Swapping residues in a minibinder against a bacterial WYL domain-containing protein

The target, a bacterial WYL domain-containing protein or one domain of it: MNQIIVDAINNKKMIEFKYNGGVRIVEPHCYGISTAGNESLRAYQVDGYSSSDPKDMKLFTLSKASDISLLEKHFDGPRPEYVRGDSAMSHIYCEL

The starting minibinder, 83 residues long: MSEEERELEEGLRELREKYGEEAERGFLEALARPDLPDMSDDDYEPLFWDMAYPFSIRDKELAVRLFRVFMAIGRRRRREARQ

The site on the target includes strand residues Y19, S34, N38, R42, M57 to T61 and S90, loop residues T35, A36, E81 to R84 and D86 to M89, and K64 in a helix. The starting binder has no reliable predicted placement on the target. All structures and binding effects here are model predictions, so experiments could show something different. Each trial alters the current lead, the best design so far, and is compared with it.

1. Does the variant with K60→E and F67→L, both in binder helix 4, lose affinity for the target? Yes, predicted affinity falls. The swaps reverse a charge and remove an aromatic ring, but neither design docks reliably enough for contacts to explain the loss.

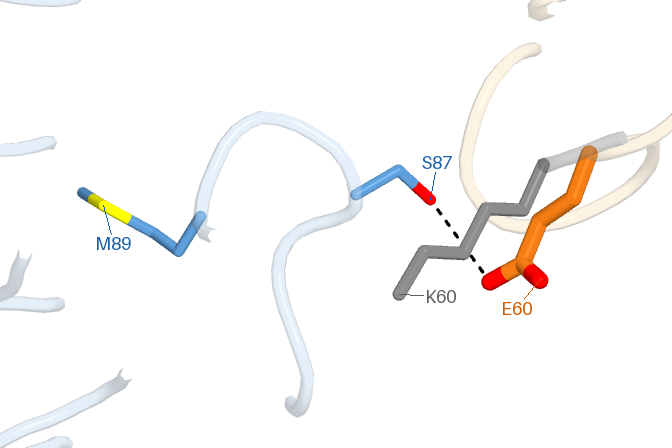
K60→E near target S87 and M89, with the old side chain in gray, the new one in orange and target residues in blue. Throughout, dashed lines are the polar contacts of just the one model drawn; the text goes by what most predictions agree on, which may be fewer bonds.

2. Is binding stronger or weaker with W49→Y in helix 3 and S56→G in the following loop? Weaker, by prediction. The ring shrinks and the loop can flex more, though without a settled pose the cause stays open.

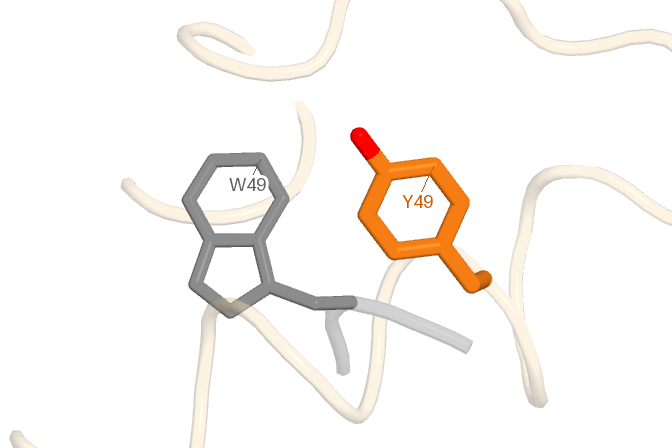
W49→Y, with the old binder laid onto the new pose and no target residue close enough to draw.

3. Are E45→Q and D50→Q worth making? Probably not; binding is predicted to fall. Both turn helix 3 acids into neutral amides, and the binder's placement remains uncertain.

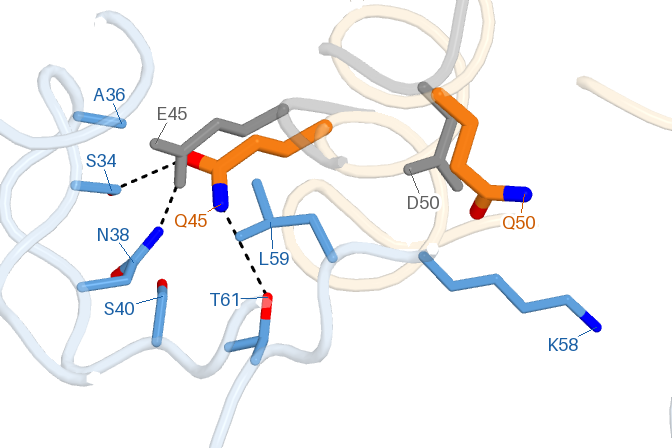
E45→Q and D50→Q, with target residues including S34, N38, K58 and L59.

4. Is the variant with D42→N and F67→Y worse at binding than the current lead? No, it is predicted to be about equivalent. Removing a charge in helix 3 and adding a hydroxyl in helix 4 yields no dependable pose, and neither swap is kept.

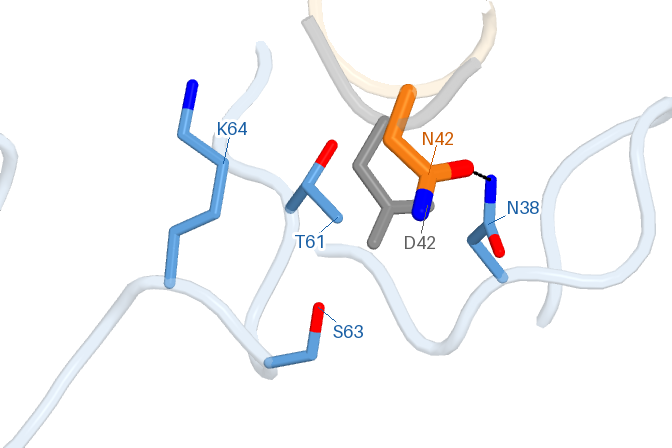
D42→N near target N38, T61, S63 and K64.

5. Do E45→N and M71→V cost the binder affinity? Yes, computed affinity is lost. A helix 3 acid becomes a shorter amide, and a flexible helix 4 side chain becomes short and branched. Both new residues suit helices less well, which may matter, but there are no trustworthy contacts to consult.

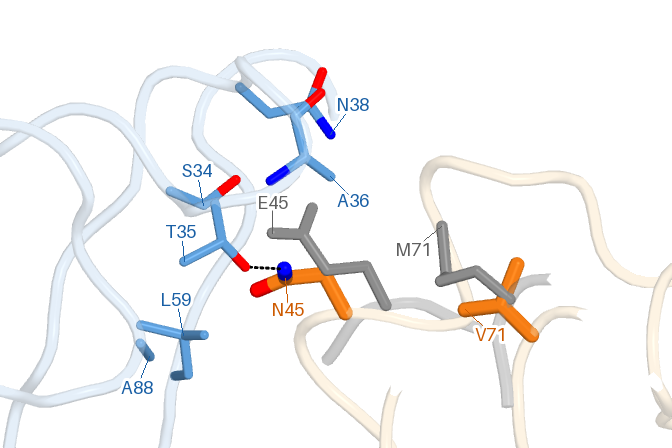
E45→N and M71→V, with target residues including S34, T35, A36 and N38.

6. Which word fits binding after W49→Q and K60→H: stronger or weaker? Weaker is the prediction. Helix 3 gives up a large aromatic surface and helix 4 a long, positive side chain. How the binder sits is still unresolved.

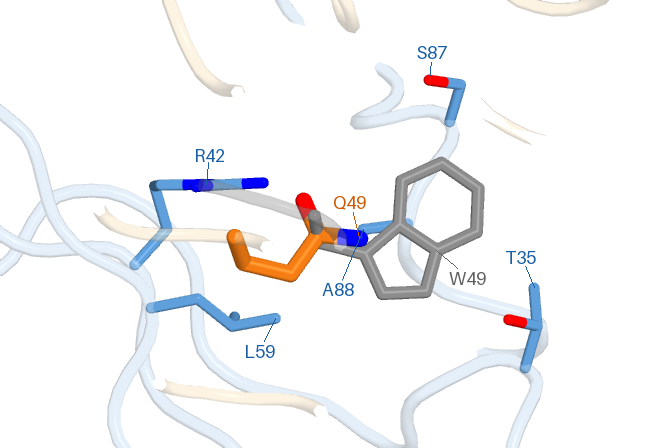
W49→Q near target T35, R42, L59, S87 and A88.

7. Is it worth pairing D42→T in helix 3 with S56→G in the loop? Probably not; binding is expected to drop, again without a clear pose. Glycine at 56 also features in trial 2, but its own effect is isolated in neither.

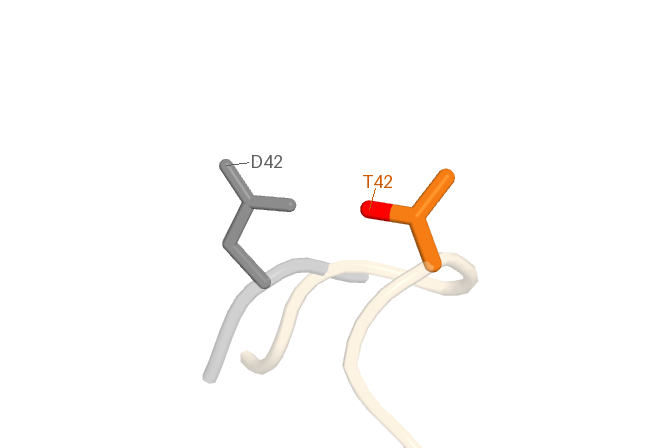
D42→T, with the old binder overlaid on the new pose and no target residue within drawing range.

8. Do D43→N and E45→F make a worse binder than the current lead? No, modelled binding is about the same. Helix 3 trades acids for an amide and a ring without finding a definite place on the target. The starting design remains the current lead.

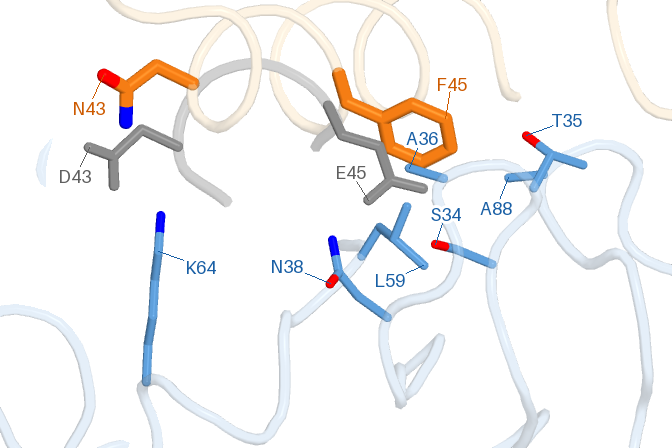
E45→F and D43→N, with target residues including S34, A36, L59 and K64.

9. Does the variant with D50→N and K60→R lose affinity? No, it gains predicted affinity and becomes the current lead. The binder now docks in a defined way. In helix 3, N50 rests against target K58 and hydrogen-bonds to the backbone of target L59. In helix 4, R60 lies against target S87 and bonds to the backbone of target S87 and M89. An amide can donate hydrogen bonds where aspartate cannot, and arginine offers more donors than lysine. Either could help anchor the binder, but their contributions cannot be separated.

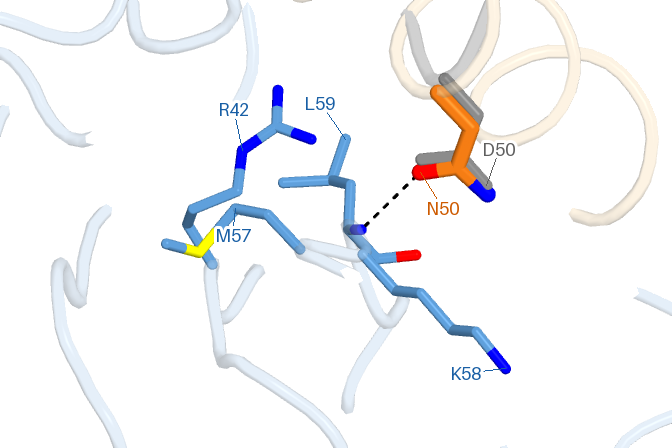
D50→N near target R42, M57, K58 and L59.

10. Does E5→R in helix 1 make binding stronger or weaker? Stronger, as modelled, and the swap is kept. Neither residue holds a steady contact with the target, and binder E45 stops packing against target A36. The contacts do not explain this gain.

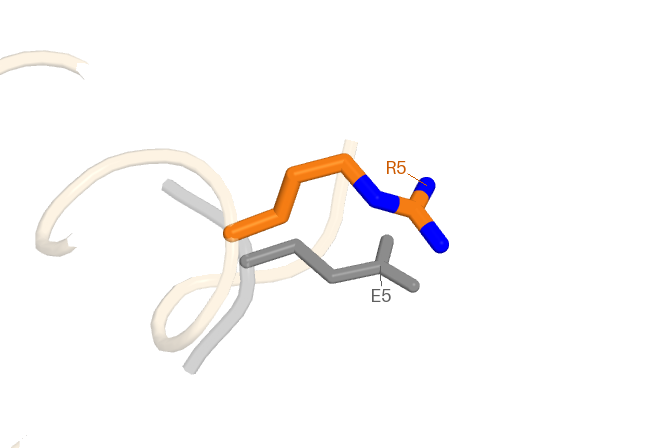
E5→R, with no target residue near enough to draw.

11. Consider D42→V and P46→E in helix 3: are they worth it? Probably, yes. A gain in binding is predicted, and both carry forward. Binder D42's hydrogen bond to target N38 gives way to V42 packing against target T61 and K64. Where P46 only grazes target Y19, L59 and T61, E46 packs against and hydrogen-bonds to Y19 and forms a salt bridge with target K64. Binder N50 loses its packing with target K58. An acid plausibly suits this lysine and hydroxyl, and removing proline may steady the helix, though valine may share the credit.

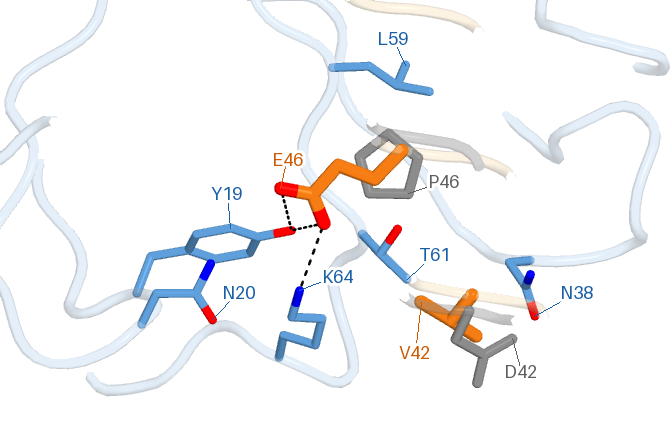
P46→E and D42→V, with target residues including Y19, N38, T61 and K64.

12. Is the variant with Y53→Q and F67→L worse at binding than the current lead? Yes, it is predicted to be far worse. In the current lead, Y53 in helix 3 lies against target R42, M57 and E81, while F67 in helix 4 covers target A36. With both rings gone, the binder no longer docks reliably, suggesting that at least one supplies important packing.

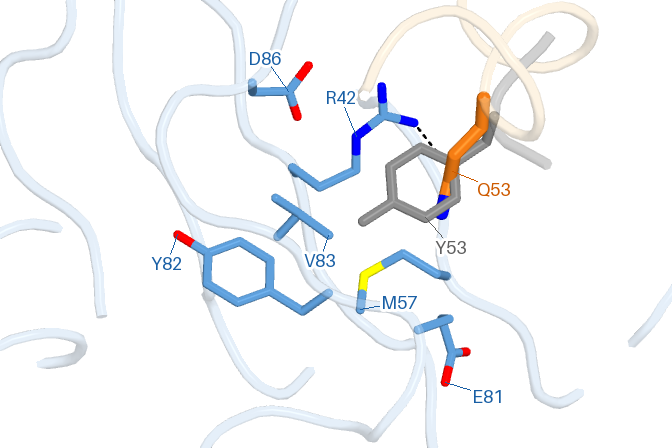
Y53→Q, with target residues including R42, M57, E81 and V83.

13. Is affinity lost with Y44→L and P54→K in helix 3? No, predicted affinity rises, and both swaps join the current lead. Neither position steadily touches the target, before or after. Elsewhere, binder E46 gains hydrogen bonds to the side chain and backbone of target T61, and binder W49 settles against target T35. The binder loses E46's packing with target Y19, S56's backbone bond to target S87 and I57's packing with target V83. The swaps may act indirectly by reseating the helix.

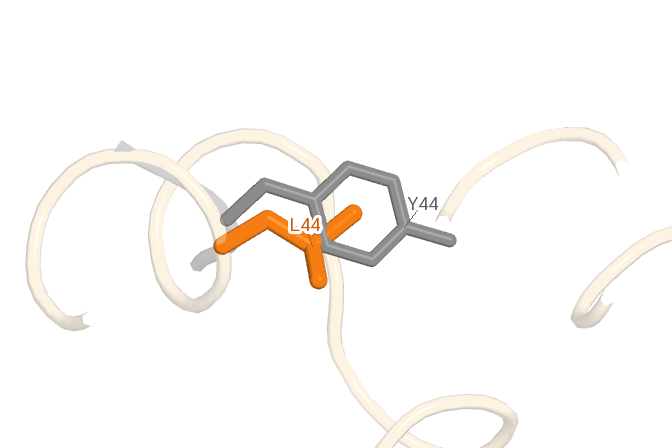
Y44→L, with no target residue close enough to show.

14. Pick the word for binding with E7→R in helix 1 and A30→I in helix 2: stronger or weaker? Stronger, by prediction, so both are kept. Neither position has a lasting target contact in either design, but binder E45 gains a hydrogen bond to the backbone of target T35 and packs against target A36 again. Any benefit from these swaps appears indirect.

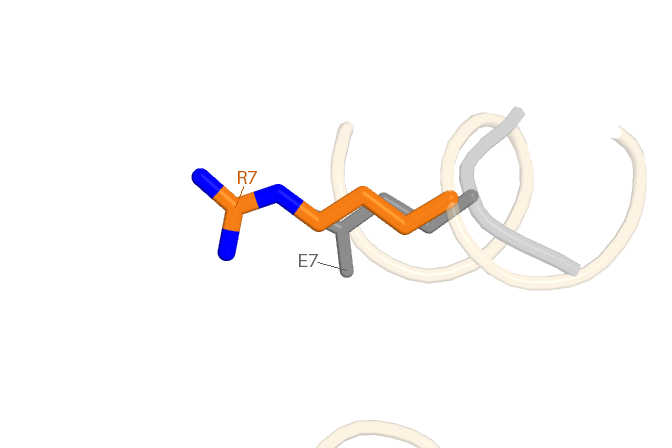
E7→R, with no target residue in drawing range.

15. Would R58→Y in the binder's loop and R60→Q in helix 4 be worthwhile? Probably not; binding is predicted to fall sharply. Binder R58 leans on target V83, whereas Y58 finds no steady partner. Binder R60 bonds to target T35 and the backbone of S87 and M89, and packs against S90; Q60 merely rests against S87. Glutamine probably lacks the reach and donors for that network. Binder E45 also loses its bond to target T35, and E46 its bonds to target T61. The contacts lost in trial 13 return, but evidently do not compensate.

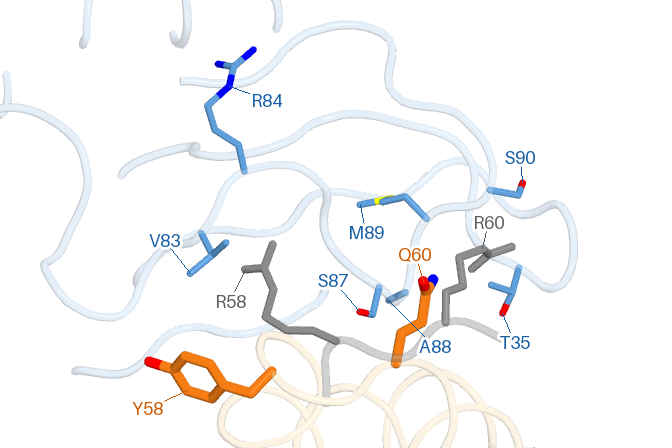
R60→Q and R58→Y, with target residues including T35, V83, S87 and M89.

16. Do E46→Q and N50→H in helix 3 leave the binder worse than the current lead? Yes, modelled binding is much worse. Q46 hydrogen-bonds to target Y19, K64 and the L59 backbone, but lacks E46's salt bridge to K64 and bonds to T61. N50 bonds to target R42 and the L59 backbone, while H50 only brushes target D56 and M57. Bonds from binder E45 to target T35 and from the binder's W49 backbone to target R42 also go. The missing charge, the bulkier ring or both may be responsible.

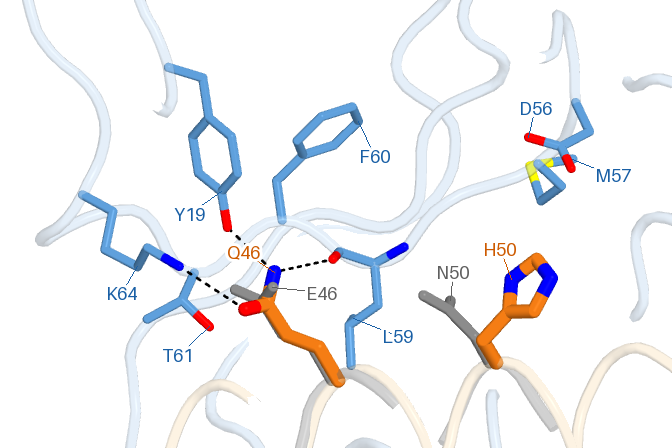
E46→Q and N50→H, with target residues including Y19, L59, T61 and K64.

17. Does E45→Q alone, in helix 3, lower affinity? Yes, the predicted loss is large. E45 hydrogen-bonds to target S34, N38 and the backbone of T35 and A36, and packs against A36. Q45 retains only the bond to N38, and binder E46 loses its bond to the backbone of target T61. Since the side chains are similar in size, this target loop seems to favor a carboxylate, which accepts hydrogen bonds through both oxygens.

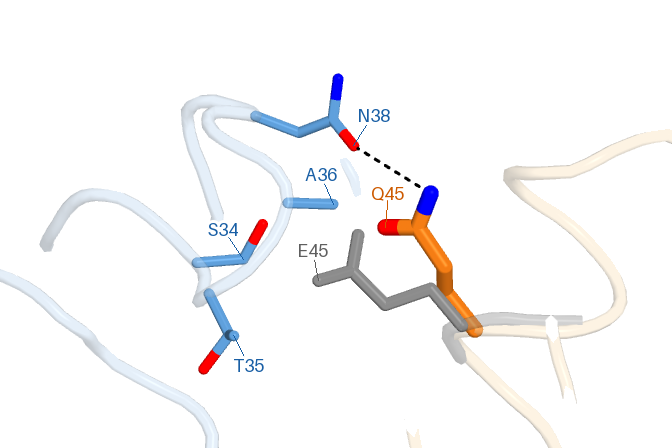
E45→Q near target S34, T35, A36 and N38.

18. With E45→F, is binding stronger or weaker? Weaker, as computed. The ring replaces glutamate's hydrogen bonds with packing against target S34, A36, L59 and A88. Binder W49 loses its packing with target T35 and L59 and its backbone bond to target R42, perhaps through crowding. The new packing may partly compensate, which would fit a smaller loss than with glutamine. The neutral result in trial 8 involves another swap and no defined interface to disturb.

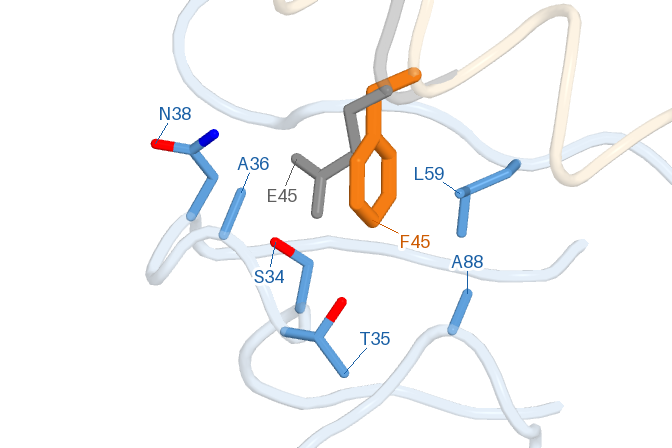
E45→F, with target residues including S34, A36, L59 and A88.

19. What about W49→Y with Y53→E in helix 3: worth it? Probably not; a steep fall in binding is expected. Binder W49 spans target T35, L59, S87 and A88, and its backbone bonds to target R42. Binder Y53 packs against target R42, M57 and D86 and bonds to the backbone of E81 and V83. After the swaps, no reliable pose remains. Reduced aromatic surface and a new acid near target E81 and D86 are both plausible causes.

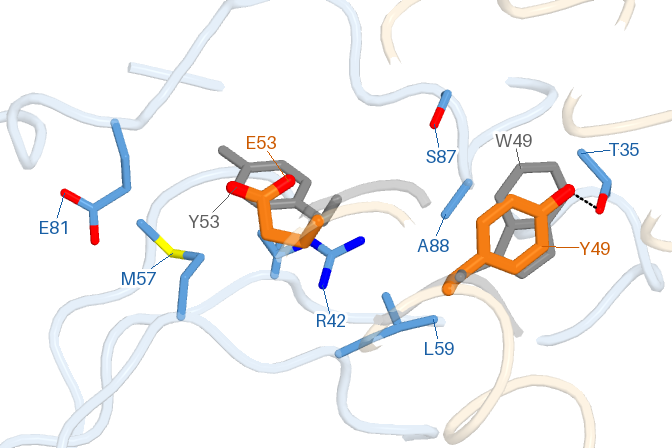
W49→Y and Y53→E, with target residues including T35, R42, M57, L59 and E81.

The best design overall comes from trial 14: MSEERRRLEEGLRELREKYGEEAERGFLEILARPDLPDMSDVDLEELFWNMAYKFSIRDRELAVRLFRVFMAIGRRRRREARQ

It carries E5→R, E7→R, A30→I, D42→V, Y44→L, P46→E, D50→N, P54→K and K60→R. Its interface is confidently modelled, and its predicted binding is far better than that of the starting design.

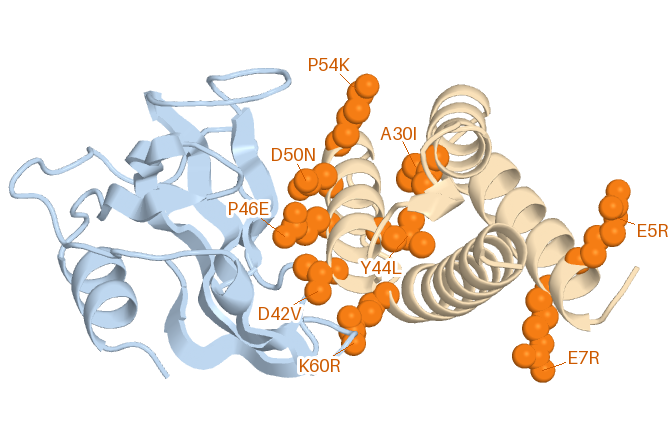
The whole final complex, with the target in pale blue, the binder in pale orange and side chains that differ from the start as orange spheres.

Against this target, the predictions favor an interface carried by binder helix 3 and supported by helix 4. The clearest single preference is glutamate at 45, accepting hydrogen bonds from target S34, T35, A36 and N38. Paired swaps point to glutamate at 46 for target Y19, T61 and K64, a small amide at 50 for target R42 and L59, and arginine at 60 for the backbone of target S87 and M89. They also point to broad aromatic packing from binder W49, Y53 and perhaps F67, with a compact nonpolar residue at 42. Binder D43 adds a salt bridge to target K64, and binder R58 and V64 pack against target V83 and T35 respectively, though none is tested alone.

Swaps away from the interface can also improve predicted binding, as do both pairs that remove a helix 3 proline. The predictions argue against neutralizing the acids at 45 and 46, enlarging the residue at 50, shortening the one at 60 or shrinking the interface rings, with the caution that only position 45 among these is tested in isolation.